# Side-chain swaps in a minibinder for a Mesorhizobium acyl-CoA thioesterase

The binder covers a largely hydrophobic stretch of β-sheet and a neighbouring helix on its target, an acyl-CoA thioesterase from Mesorhizobium. All structures and binding outcomes here are computed, not measured.

Target: MIDEFGVHSVTLRASTEFKAELKKGDCFSIVGCVQKVGNKSVMLQFSMVDQKSETLFAVYETIEVFVEAEGGSSVTIPQPIRDRLLKFHKEAGVAGTI

Starting binder, 85 residues: GIHAEASYENGRASVTIYVDPDDDDSDETLRRITELALEEAAKLALKLVENGDPEFLPTDSAAALRALARIPGNVPVFDVTIRNQ

Predicted structure:
């Protein structure tokens, strides 16, 4: 499905780091943030957390590059998408404190 | 085998992972489940942001989230469910 701006993202790099031993039967939540918004790319971070013990099980990091839906060339992140990504930035609560 | 499906309904995001009843609970299987869940959550989250979904917003949720990672800012939360196929 083509989005409003004729762009989509492709994964440039992704990695998962396991922080604790996993146990079958645990209840999990995944939380995420935007680590950095570049000109054509965004770095995302997602963490899997045990709901009961609040243990951090894993951290997933990915770099996504925005491309034209047709042709596949990389593109500058459209401003509306950039603005939405910035709302999830890890420093969002700090940006207004000067 | 193992596959994952992310969904977003009524402002709620979730990931469901389907496993075979005979699957071993080995560390390798559990790690694969974790990777699939995180990958699917990231794909859905990015798609919702790209589409501008008005209900997919940063959350003020849960002291547990802030205490967990000392992560600044607001974060979306995905519930994770594992089901036998």

The binder's first helix lies across the target's Phe18, Ile30, Phe46 and Tyr60, while its third strand pairs with the backbone of target Phe28, Ile30 and Gly32. Each mutant is made from, and compared with, the best design so far.

## p.Ala37Lys + p.Ala41Gly

Is this mutant predicted to bind more tightly than the starting design? No, far less tightly. In the binder's first helix, Ala37 grazes target Ile30 and Met48, and Ala41 rests on Ile30. The mutant cannot be placed with confidence. Lysine may crowd a greasy patch and glycine may loosen the helix, but their effects cannot be separated.

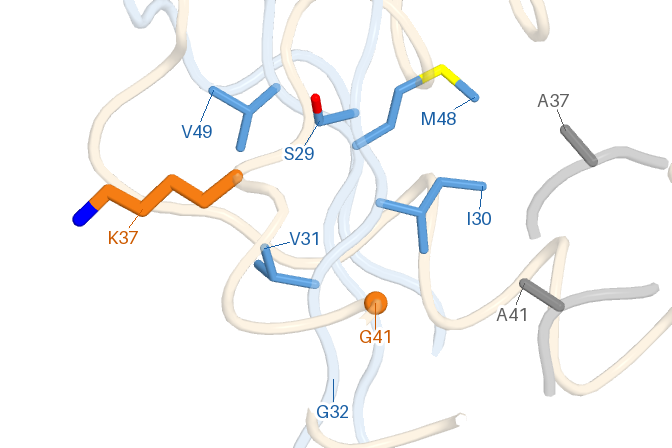
The p.Ala37Lys + p.Ala41Gly swaps near target Ile30 and Met48, with old side chains gray, new ones orange and target residues blue. These views use one predicted model apiece and draw its polar contacts as dashes; the text counts only contacts that most of the models share.

## p.Ser61Val

Would this swap help or hurt the modelled interaction? It hurts badly. Neither serine nor valine makes steady target contact from this binder loop. Binder Val80 loses touch with target Ser29, but the contacts leave so large a drop unexplained.

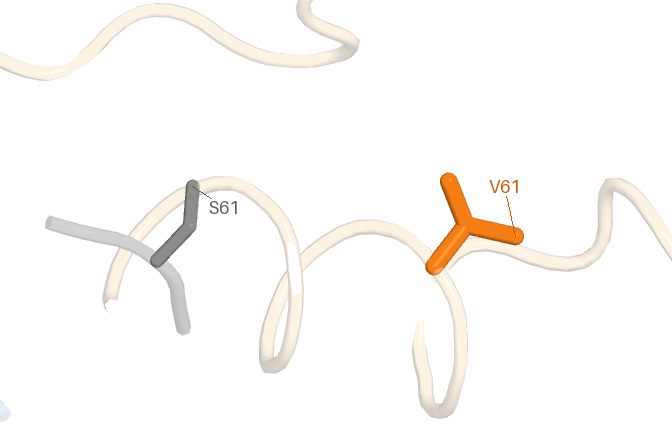
The p.Ser61Val swap, with no target residue close enough to draw.

## p.Thr34Ile

What happens to predicted binding with isoleucine here? It increases, and the swap is kept. In the binder's first helix, Thr34 touches target Phe18 and Met48; isoleucine retains both and adds Leu22. Trading a hydroxyl for more hydrocarbon probably suits this nonpolar pocket. Binder Asp25 also gains a salt bridge to target Lys24.

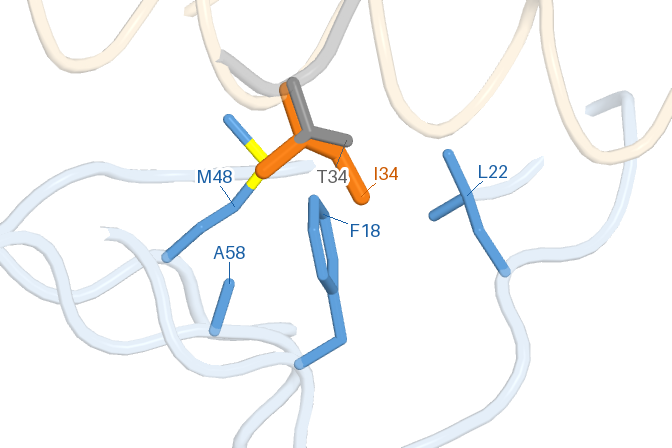
The p.Thr34Ile swap beside target Phe18, Leu22 and Met48.

## p.Phe56Ile

What verdict does this swap earn? Strongly unfavourable: predicted binding falls steeply. The binder's loop residue Phe56 lies against target Phe88, which isoleucine hardly reaches. Binder Val49 loses Phe88 too, suggesting that the broad aromatic ring helps seat this region.

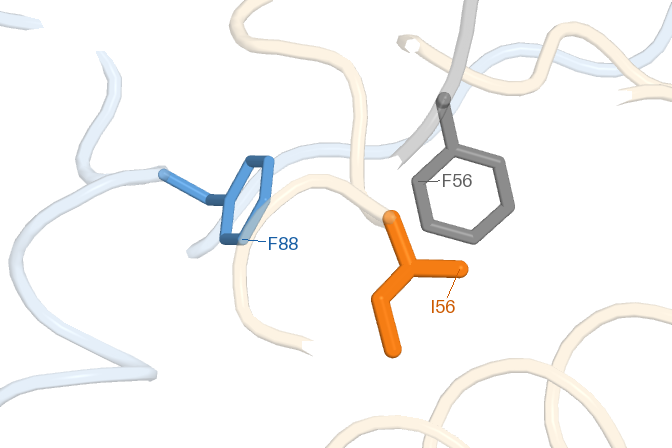
The p.Phe56Ile swap beside target Phe88.

## p.Val49Ile

Is complex formation predicted to be favoured or disfavoured? Disfavoured. Late in the binder's first helix, Val49 nestles against target Arg84, Leu85 and Phe88. Isoleucine keeps these neighbours but loses a backbone hydrogen bond with Arg84, and the binder shifts. Its extra methyl group may fit awkwardly.

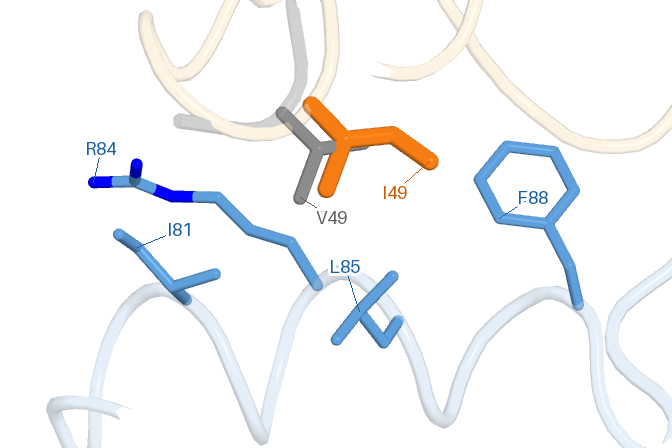
The p.Val49Ile swap beside target Arg84, Leu85 and Phe88.

## p.Asn51Arg + p.Asp53Gln

Should this pair leave predicted binding intact, or change it? Change it, for the worse. At the end of the binder's first helix, both asparagine and arginine only brush the target. In the following loop, Asp53 touches target Arg84 and forms a salt bridge with Lys87; neutral glutamine does neither. That loss is a plausible cause, though arginine may contribute.

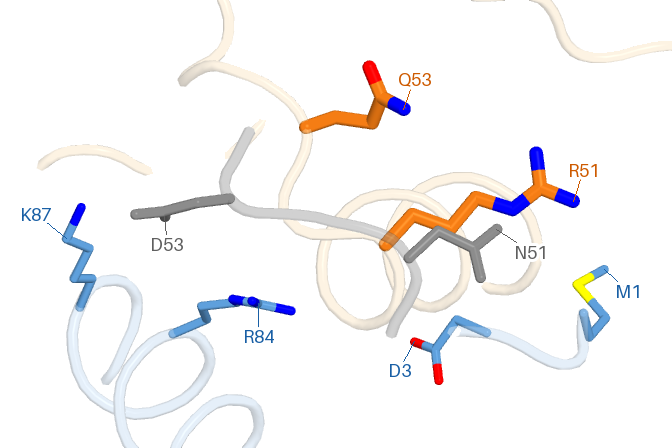
The p.Asn51Arg + p.Asp53Gln swaps near target Met1, Asp3, Arg84 and Lys87.

## p.Pro54Met

Is this mutant predicted to bind more tightly than the best design so far? No, less tightly. Both residues touch target Phe88, but neighbouring binder Gly52 and Asp53 let go of target Arg84, and the Lys87 salt bridge disappears. Proline's rigidity may help shape this loop.

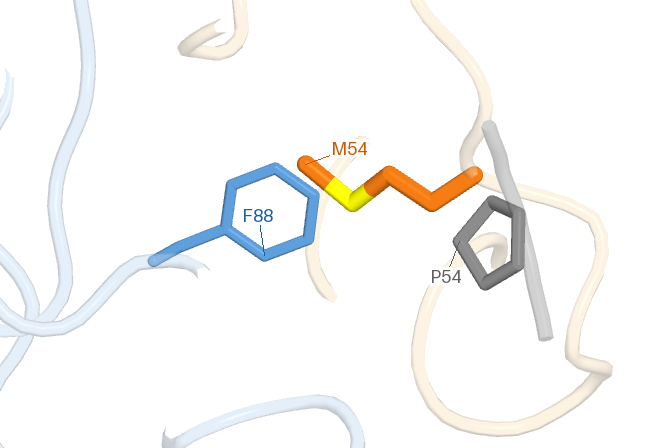
The p.Pro54Met swap beside target Phe88.

## p.Leu30Ile

Would this swap help or hurt the modelled interaction? It hurts. Either side chain reaches target Leu22 from early in the binder's first helix, so local contacts offer no explanation. Distant links to target Arg84 and Lys87 change, and isoleucine's branching near the backbone may suit the helix less well.

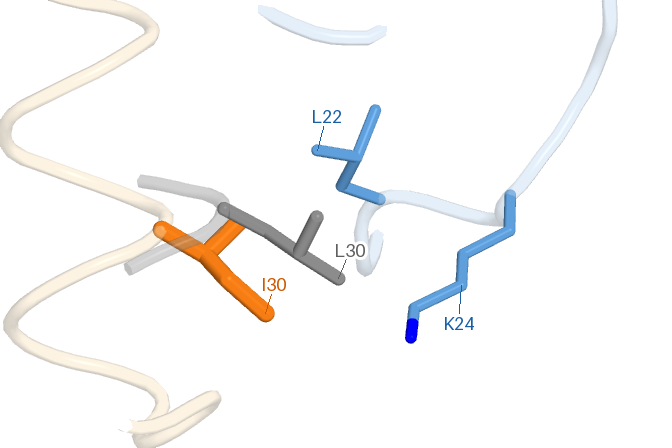
The p.Leu30Ile swap near target Leu22 and Lys24.

## p.Asp53Glu

What happens to predicted binding with glutamate here? It decreases. The charge is unchanged, yet the longer binder side chain loses aspartate's contacts with target Arg84 and Lys87. Glutamine loses them too, so length appears to matter in this loop.

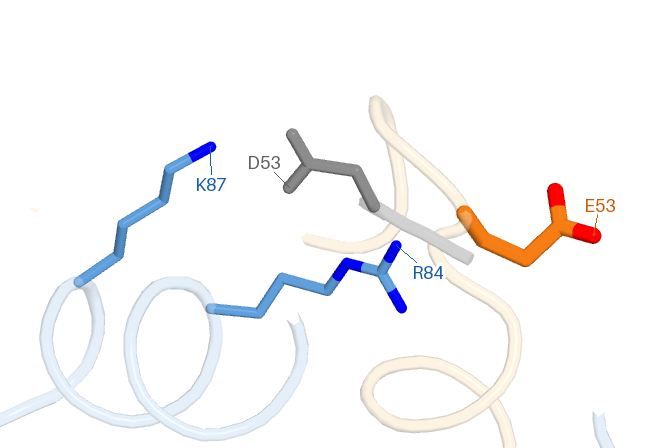
The p.Asp53Glu swap near target Arg84 and Lys87.

## p.Pro76Phe

What is the verdict on this swap? Favourable: predicted binding goes up, and the swap joins Ile34. On the binder's third strand, Pro76 touches target Gly32 and Phe88. Phenylalanine keeps both, including the backbone bond to Gly32, and adds Cys33, Val34 and Phe46. Filling this hydrophobic hollow apparently outweighs losing binder Asp53's contacts with target Arg84 and Lys87.

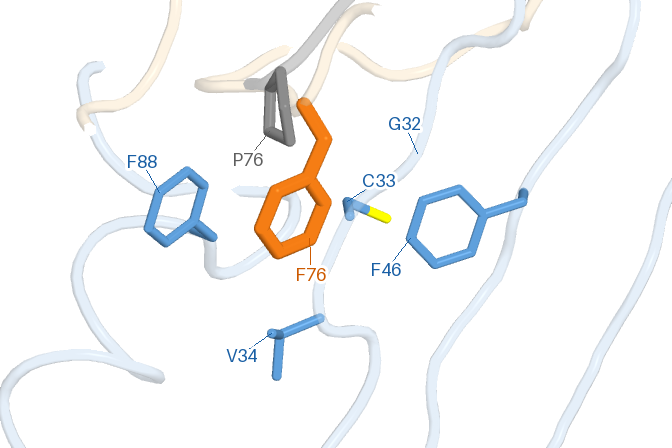
The p.Pro76Phe swap among target Gly32, Cys33, Val34, Phe46 and Phe88.

## p.Glu50Arg

Does this charge reversal favour or disfavour the modelled complex? Neither, and it is not kept. In the binder's first helix, arginine gives up glutamate's hydrogen bond to target Ser9, adds contact with His8 and still touches Phe66. The position seems to accept a long side chain of either charge.

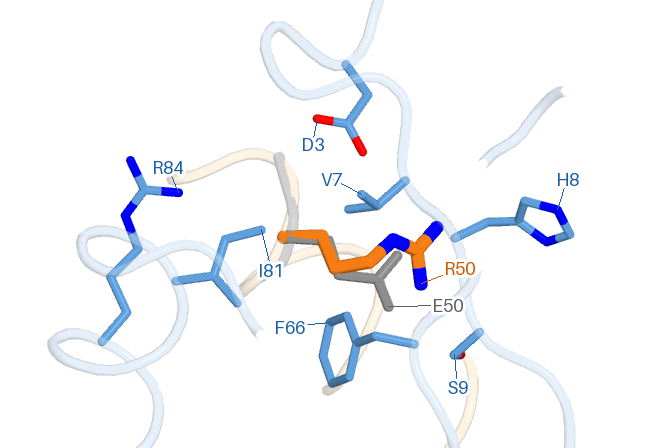
The p.Glu50Arg swap near target His8, Ser9 and Phe66.

## p.Ala37Trp

Should tryptophan leave predicted binding intact, or change it? Change it, greatly for the worse. Binder Ala37 skims target Ile30 and Met48, whereas tryptophan finds no steady contact, and adjacent binder Leu38 loses target Ser47 and Met48. Together with the lysine mutant, this suggests little room at this point on the helix.

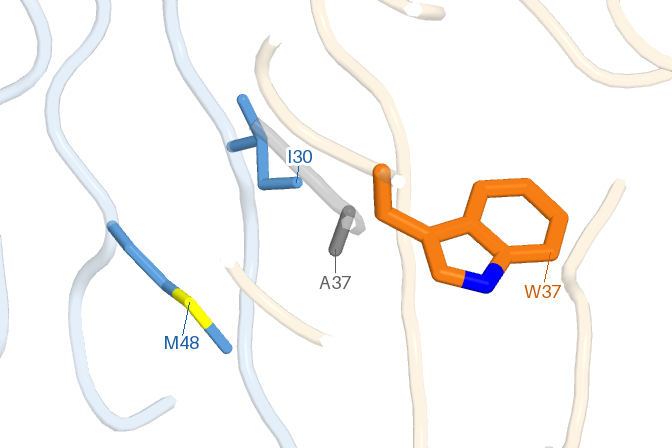
The p.Ala37Trp swap near target Ile30 and Met48.

## p.Val49Leu + p.Ile71Arg

Is this mutant predicted to bind more tightly than the best design so far? No, about as tightly, and neither swap is kept. Binder Leu49 preserves valine's contacts with target Arg84, Leu85 and Phe88, including the backbone bond that isoleucine loses. Binder loop residue Ile71 touches target Val31, Gly32, Cys33 and Lys90; arginine retains only Cys33. New salt bridges elsewhere may compensate, and the two swaps could offset each other.

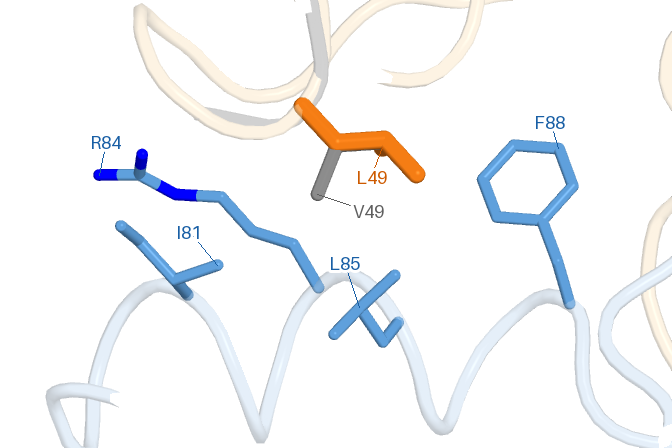
The p.Val49Leu swap beside target Arg84, Leu85 and Phe88.

## p.Glu35Arg + p.Val80Leu

Would this pair help or hurt the modelled interaction? It hurts. In the binder's first helix, arginine largely loses glutamate's contact with target Thr16 and Phe18. On the binder's third strand, leucine stays paired with target Phe28 but trades Ser29 and Ile30 for Met48. Valine generally suits strands better, though either swap could be responsible.

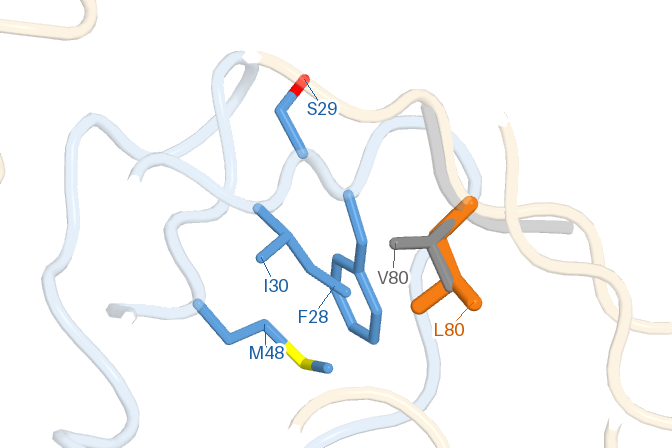
The p.Val80Leu swap near target Phe28, Ser29, Ile30 and Met48.

## p.Ala69Gly + p.Phe76Asn

What happens to predicted binding with these swaps? It drops sharply. Glycine removes the contact between binder loop residue Ala69 and target Val31. Binder Asn76 keeps the backbone bond to target Gly32 and still touches Phe88, but loses Cys33, Val34 and Phe46. A small polar group probably serves this hollow poorly, although glycine may share the blame.

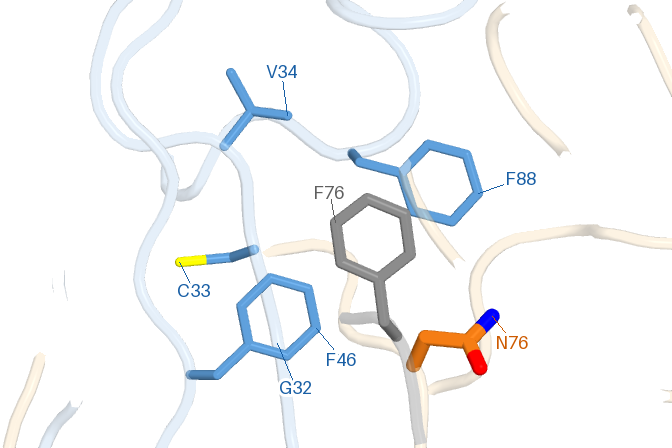
The p.Phe76Asn swap among target Gly32, Cys33, Val34, Phe46 and Phe88.

## p.Glu35Gln + p.Ile71Gly

What verdict does this pair earn? Favourable: predicted binding rises, and both swaps are kept. Binder Gln35 gives up glutamate's contact with target Phe18 but hydrogen-bonds to Thr16. Binder Gly71 sheds all of isoleucine's steady target contacts, while binder Ile33 gains target Leu22. The new hydrogen bond or a freer loop might explain the gain; neither swap is tested alone.

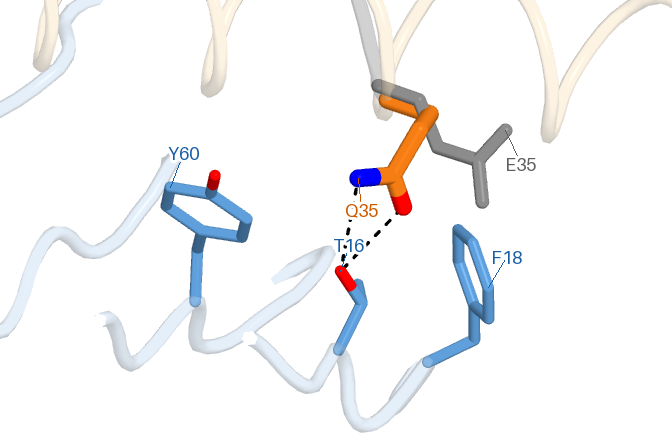
The p.Glu35Gln swap near target Thr16, Phe18 and Tyr60.

## What the target wants

The best design overall carries p.Thr34Ile + p.Glu35Gln + p.Ile71Gly + p.Pro76Phe. Its interface is modelled with confidence, and its predicted binding is far better than that of the starting design.

Final binder: GIHAEASYENGRASVTIYVDPDDDDSDETLRRIIQLALEEAAKLALKLVENGDPEFLPTDSAAALRALARGPGNVFVFDVTIRNQ

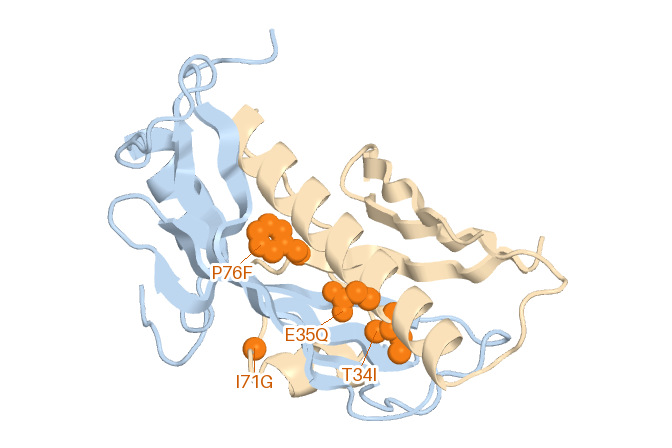
The final complex, with the target pale blue, the binder pale orange and side chains that differ from the start as orange spheres.

The predictions favour well-fitted hydrophobic side chains on the binder: isoleucine at 34 against target Phe18, Leu22 and Met48, phenylalanine at 76 against target Val34 and Phe46, and phenylalanine at 56 against target Phe88. Binder Leu38, Ala42 and Ala45 cover the sheet, and binder residues 76, 78 and 80 pair with its edge, though of these only 76 and 80 are varied.

They also favour keeping binder Leu30, Val49, Pro54, Ser61 and the short acid Asp53. Glutamine at 35 and glycine at 71 are supported only as a pair, while position 50 tolerates either charge. The models argue against bulk at binder position 37, against losing the ring at 56 or 76, and against assuming that a similar side chain is a safe swap.